Engineer: The surface our nanobody covers is a helical stretch and a neighbouring strand on antibiotic biosynthesis monooxygenase from Actinomycetes. Both chains are numbered sequentially, with no antibody scheme.

Target: MPTVVATIWPKAEHRQAVVDVFRAVVPKVHEEDGCELYALHEADDRLVLVEQWTSGDALQAHLDGPTIVELNAGLNGRTERQADVVIMSPVPLGDPGKGVVVG

Starting nanobody: QVKLEESGGGSVQTGGSLRLTCAASGRTFDRIANGWFRQAPGKEREFVSGIDWKGNNQGYADSVKGRFTISRDNAKNTVDLQMNSLKPEDTAIYYCAALEWDIDDGKLKPELYWGQGTQVTVSS

In silico complex, binder last:
């Protein structure tokens, strides 16, 4: 069950426009098969998505899918740098309710 | 590098149909999502439709659902947009886009490619 952290650095003048792109795209991602979590977070001068997918195949279908094209085109020219996408495996430790990301 | 070339644009009356084709060259489109966008004068580029590399999943902007159909032919490296029941508000330059994923230090980096655009004009 892969966990993904994606970081986006919006230009200050485009921050709301970037959030608006996510407002359009996030509901569509939530309808994709295998999406267990797709949650946008805001920190300082960046946005962070925390994601969970049921399988590597589900994640790959998302990365190859139409919502990702819509998202990245909407971000084009509006970010300080290219987005980073890190695919991770959980390291389950301690209490299962606190030691893994759950959706 | 991926190069994209749009064709099939032109002028048509309201209610008419056009078929746009995006031809890709330079690199085989394996695991590259494709999409269509449009830009009317004085407006920002907007999403029209997208399709995954297998052609199994399609997405559409609400304004074109039921009228436009996206498809792909991987043997020809093409992505098509069939546009039916055209309206004057569909008038725009239509752009093909492709998204490629690159790997750098264990991270996925998206790379977006655009075609030159093809004009679609829908008259009353």
């Amino acid at each position: 069950m892969p966990t993904v952290v994606a970081t986006i650095w919006p230009k200050a003048e485009h921050r709301q426009a970037v959030v608006d792109v996510f407002r359009a795209v996030v509901p569509k991602v939530h309808e994709e098969d295998g999406c267990e979590l797709y949650a946008l977070h805001e920190a300082d001068d960046r946005l962070v998505l925390v994601e969970q997918w049921t399988s590597g195949d589900a994640l790959q279908a998302h990365l190859d899918g139409p919502t990702i094209v819509e998202l990245n085109a909407g971000l084009n020219g509006r970010t300080e740098r290219q987005a980073d996408v890190v695919i991770m495996s959980p390291v389950p430790l301690g209490d299962p309710g606190k030691g893994v990301v759950v959706g | 590098q991926v190069k994209l070339e749009e064709s099939g644009g032109g002028s048509v009356q309201t209610g008419g149909s056009l078929r746009l084709t995006c031809a890709a060259s330079g690199r085989t489109f394996d695991r590259i999502a494709n999409g269509w966008f449009r830009q009317a004068p004085g407006k920002e580029r907007e999403f029209v439709s997208g399709i995954d590399w297998k052609g199994n999943n399609q997405g559409y902007a609400d304004s074109v659902k039921g009228r436009f159909t996206i498809s792909r032919d991987n043997a020809k490296n093409t992505v098509d947009l069939q546009m039916n029941s055209l309206k004057p508000e569909d008038t725009a330059i239509y752009y093909c886009a492709a998204l490629e994923w690159d790997i750098d230090d264990g991270k996925l980096k998206p790379e977006l490619y655009w075609g030159q655009g093809t004009q679609v004009t829908v008259s009353s």

What holds them together?

Analyst: The binder's CDR3 and framework cover the target's helical residues I68, V69, N72 and A73. CDR3 also pairs with the target's strand at V85, while CDR1 and CDR2 meet target D64. All structures and binding effects here are computed, not measured.

Engineer: Each swap is in the binder. First come Q58E and L99T. Q58 grazes target P66, and L99 in CDR3 rests on target I68, V69 and N72.

Analyst: Predicted affinity falls, so the start remains the baseline. T99 hydrogen-bonds to target N72, but binder L108 loses its backbone bond to target V85. That may be the cost, though neither swap is isolated.

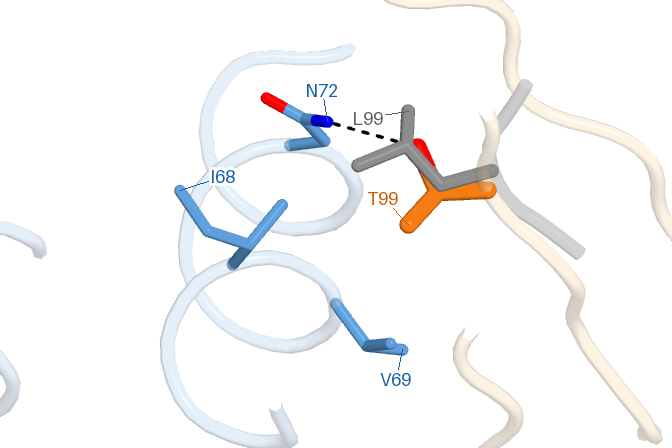
L99T beside target I68, V69 and N72, with the old side chain gray, the new one orange and target residues blue. Each close-up shows one of several predicted models, with close polar atoms joined by dashes; only those that persist from model to model count as bonds in the text.

Engineer: What about D52N in CDR2, where the aspartate skims target D64, G65 and P66?

Analyst: Predicted binding is improved, and this becomes the baseline. The contacts stay just as faint, so the likely benefit is removing a negative charge near the acidic target D64.

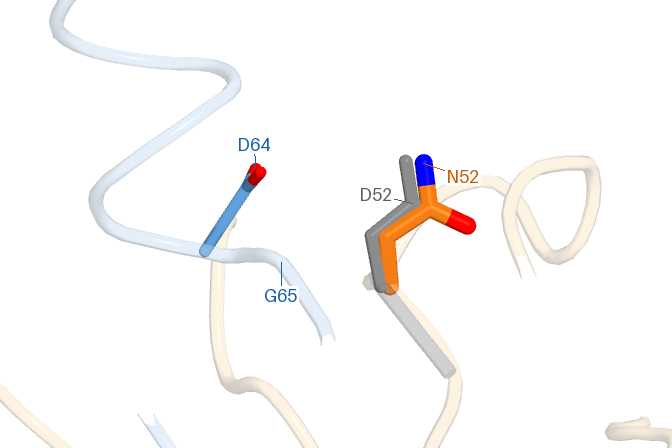
D52N with target D64 and G65.

Engineer: Next are L99Q and L108H. L99 lies against target I68 and N72. L108, also in CDR3, bonds to the backbone of target V85 and packs against V85 and I87.

Analyst: Predicted affinity is far lower, and the binder has no reliable placement. Making both leucines polar probably undermines the hydrophobic interface, but I cannot divide the blame.

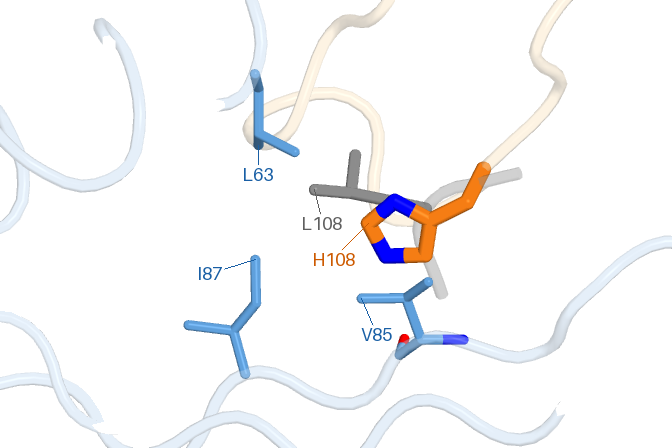
L108H with target L63, V85 and I87.

Engineer: And G35S with K107D? G35 in CDR1 hardly reaches target V69. K107 in CDR3 forms a salt bridge with target D84 and leans on V86.

Analyst: Predicted binding is reduced. S35 now meets target V69, but D107 puts a negative charge beside D84. Repulsion replacing attraction is the likelier cause, although the swaps come together.

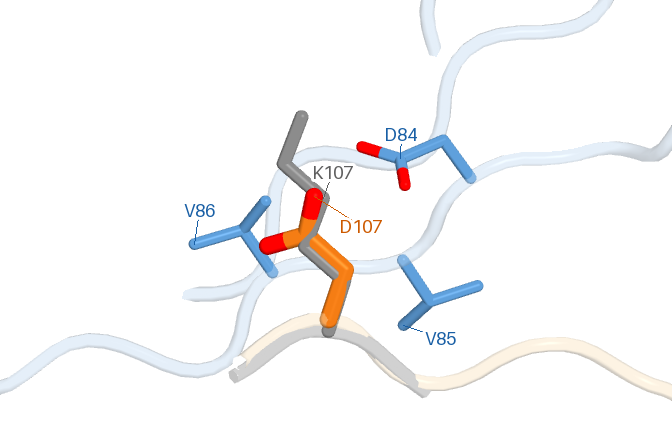
K107D with target D84, V85 and V86.

Engineer: Take L108V alone, at the leucine lying on target V85 and I87.

Analyst: It lowers predicted affinity. Valine keeps those contacts and the backbone bond, yet binder W101 loses touch with target V85. The shorter, branched side chain may fill this shared patch less well.

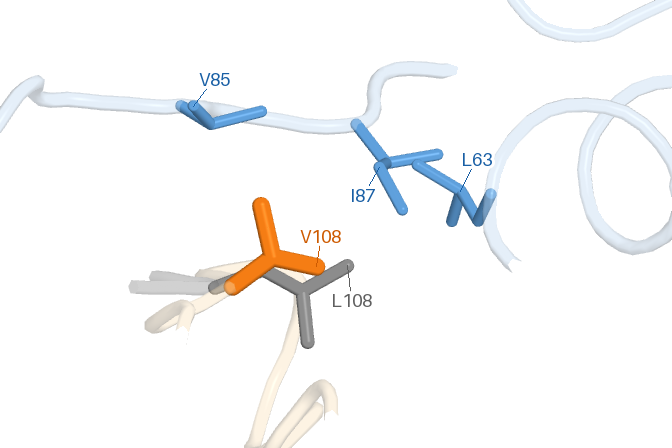
L108V with target L63, V85 and I87.

Engineer: Now R31T and W101V. R31 in CDR1 touches target Q60. W101 in CDR3 hydrogen-bonds to the backbone of target L63 and covers L63, I68 and V85.

Analyst: Predicted affinity drops. Neither new residue holds a steady contact. Valine lacks the reach and hydrogen-bond donor of tryptophan, a plausible explanation, though losing the arginine could contribute.

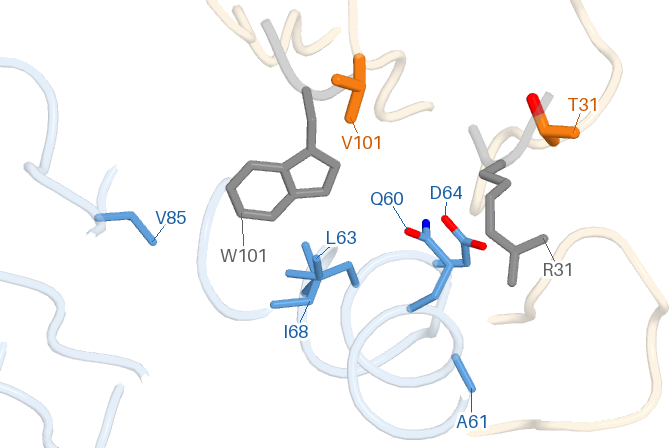
W101V and R31T with target Q60, A61, L63, D64, I68 and V85.

Engineer: What does W53S do? In the baseline, this CDR2 tryptophan only brushes target D64.

Analyst: Predicted affinity rises, and the swap joins D52N in the baseline. S53 hydrogen-bonds to target D64 through both backbone and side chain, and binder N52 settles against D64 too. A small polar residue seems to let the loop approach the carboxylate.

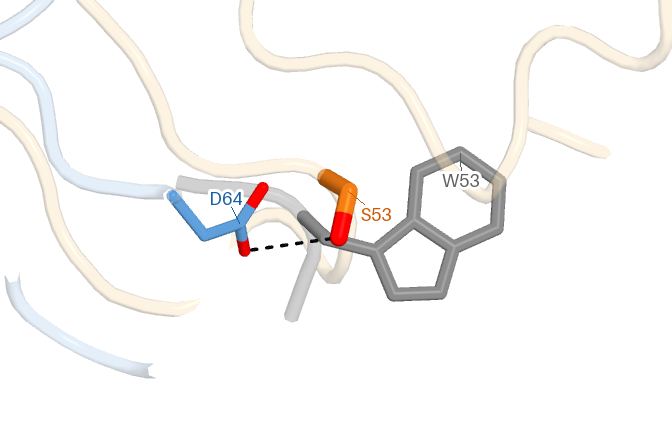
W53S with target D64.

Engineer: On that baseline, how does L108V fare? The leucine still has its backbone bond to target V85 and its packing on V85 and I87.

Analyst: Again predicted binding is reduced. The packing survives, but the backbone bond goes, as does binder K107's salt bridge to target D84. Leucine may help position this stretch along the strand.

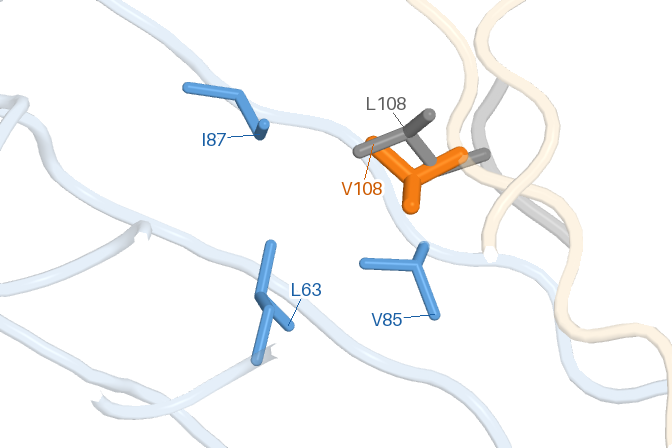
L108V with target L63, V85 and I87.

Engineer: Then D104E, at a CDR3 position with no lasting target contact?

Analyst: Predicted binding is essentially unchanged, so the baseline stands. Glutamate keeps the charge and finds no partner either.

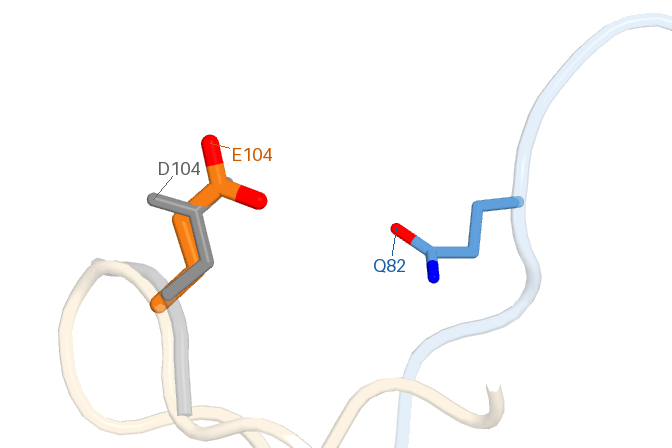
D104E with target Q82.

Engineer: Consider L108F with P110F. L108 sits on target V85 and I87. P110 in CDR3 touches target N72 and A83, and its backbone bonds to Q82.

Analyst: The pair has lower predicted affinity. F108 trades target I87 for L63, F110 reaches I68, and both keep their backbone bonds. Binder W101, however, loses its bond and packing with target L63, so the added rings may crowd it out.

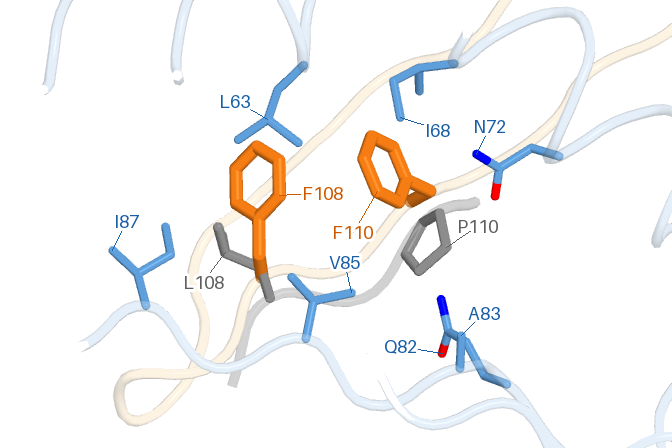
L108F and P110F with target L63, I68, N72, Q82, A83, V85 and I87.

Engineer: How about I51Y and L112W? I51 in CDR2 is barely in reach of target P66, while L112 in CDR3 nestles against target A73 and N76.

Analyst: Predicted affinity falls sharply, with no dependable bound arrangement. Either ring might be too large, against the target or within the nanobody itself.

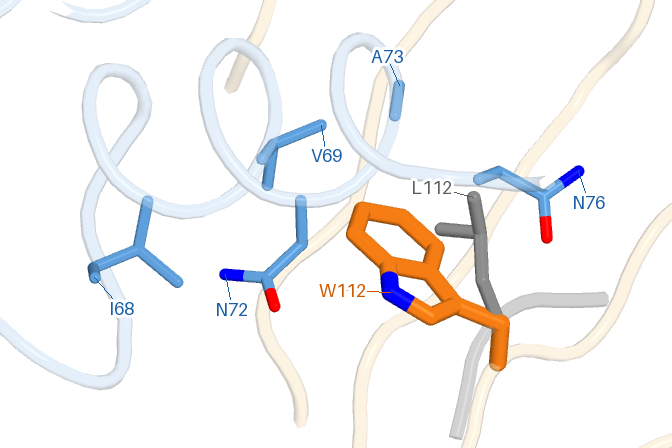
L112W with target I68, V69, N72, A73 and N76.

Engineer: And L112G by itself, at that same contact with target A73 and N76?

Analyst: Predicted binding is greatly reduced. Glycine gives up both contacts and only grazes target N72, which binder P110 no longer packs against. The leucine probably both covers the helix end and steadies the loop.

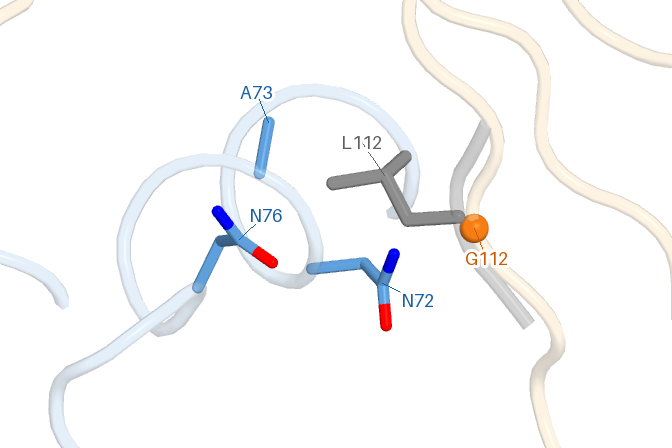
L112G with target N72, A73 and N76.

Engineer: Suppose L108V comes with E111D. L108 lies along target V85 and I87, and E111 in CDR3 hydrogen-bonds to target Q82.

Analyst: Predicted affinity is lower. V108 keeps its contacts, but binder W101 again leaves target V85, and the shorter D111 scarcely reaches Q82. Since L108V is unfavorable alone, the aspartate's share is unclear.

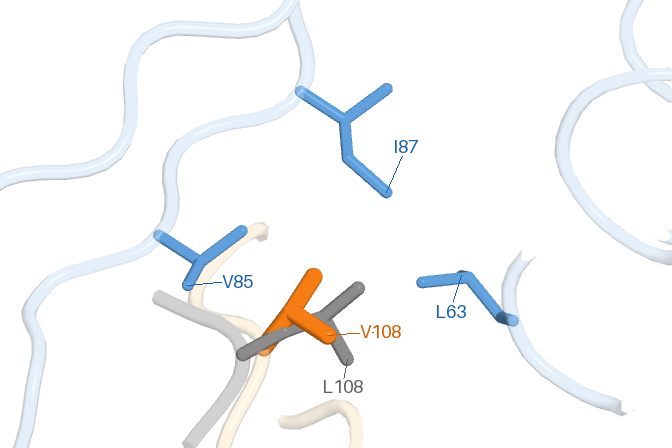
L108V with target L63, V85 and I87.

Engineer: What of K54R in CDR2, where the lysine has only a glancing contact with target D64?

Analyst: Predicted affinity stays about level, and the swap is not kept. Arginine carries the same charge and remains just as peripheral.

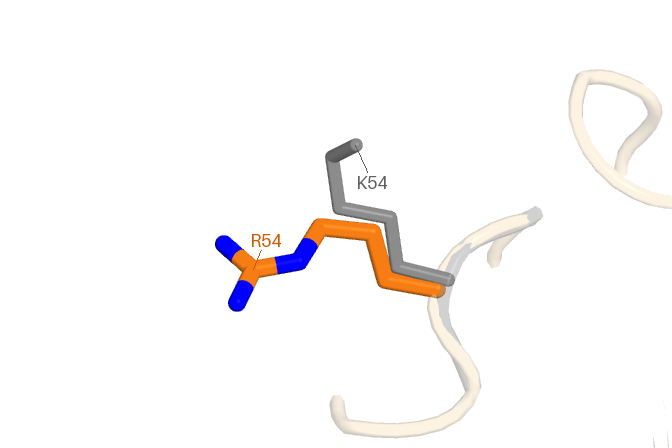
K54R, with no target residue near enough to draw.

Engineer: And L99F, replacing the leucine on target I68, V69 and N72?

Analyst: This design shows reduced predicted binding. The ring keeps target I68 and N72 but loses V69. Despite some new contacts elsewhere, binder L108 loses its backbone bond to target V85, as it does in the L99T design. Leucine's shape may let CDR3 fit helix and strand at once.

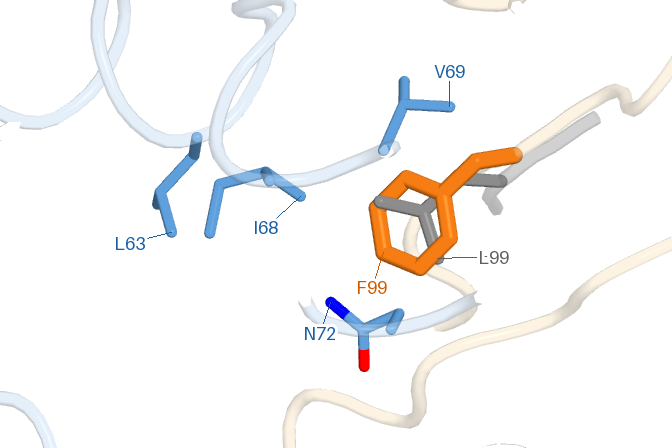
L99F with target L63, I68, V69 and N72.

Engineer: What happens with N34V and E111N? N34 in CDR1 just skirts target V69, and E111 has its hydrogen bond to target Q82.

Analyst: Predicted affinity is higher, and both swaps enter the baseline. N111 keeps the bond without the charge, and V34 stays marginal. The contacts do not explain the gain, and neither swap can claim it alone.

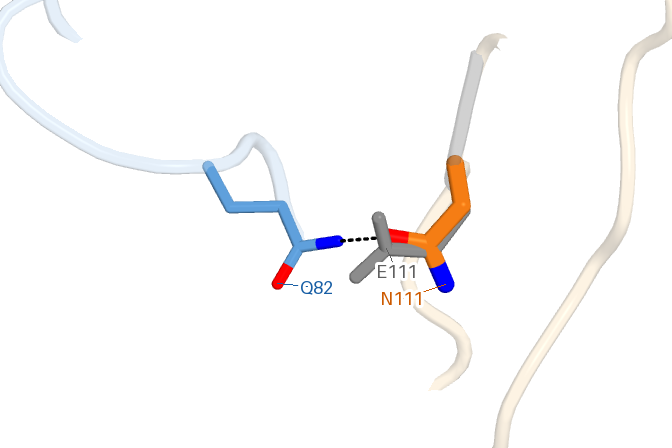
E111N with target Q82.

Engineer: Which design is best overall?

Analyst: That one, carrying N34V, D52N, W53S and E111N. Its modelled interface is confident, and its predicted affinity is far higher than the start's.

Final nanobody: QVKLEESGGGSVQTGGSLRLTCAASGRTFDRIAVGWFRQAPGKEREFVSGINSKGNNQGYADSVKGRFTISRDNAKNTVDLQMNSLKPEDTAIYYCAALEWDIDDGKLKPNLYWGQGTQVTVSS

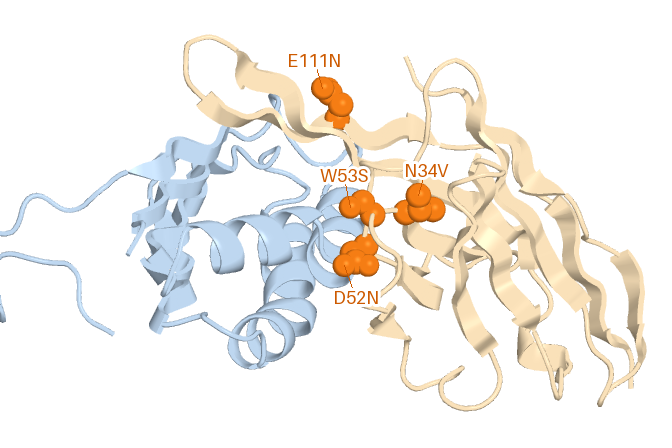
The final complex, with the target pale blue, the binder pale orange and side chains that differ from the start as orange spheres.

Engineer: So what does this target want from a binder?

Analyst: The predictions favor leucines at binder positions 99 and 112 against the helix, and at 108 on the strand, with its backbone paired to target V85. They favor keeping W101 against target L63, and lysines at 107 and 109 beside target D84. Near target D64, they prefer neutral polar residues, N52 and S53, and at 111 asparagine is enough to bond to Q82. Framework F37, F47 and W114 on the helix, and E44 paired with target R78, complete the interface, though none is varied here.

The things to avoid are negative charge facing target D64 or D84, bulk at binder position 53, and resizing the three leucines or making them polar. Even a swap that adds a contact can lower predicted affinity when its neighbours lose theirs.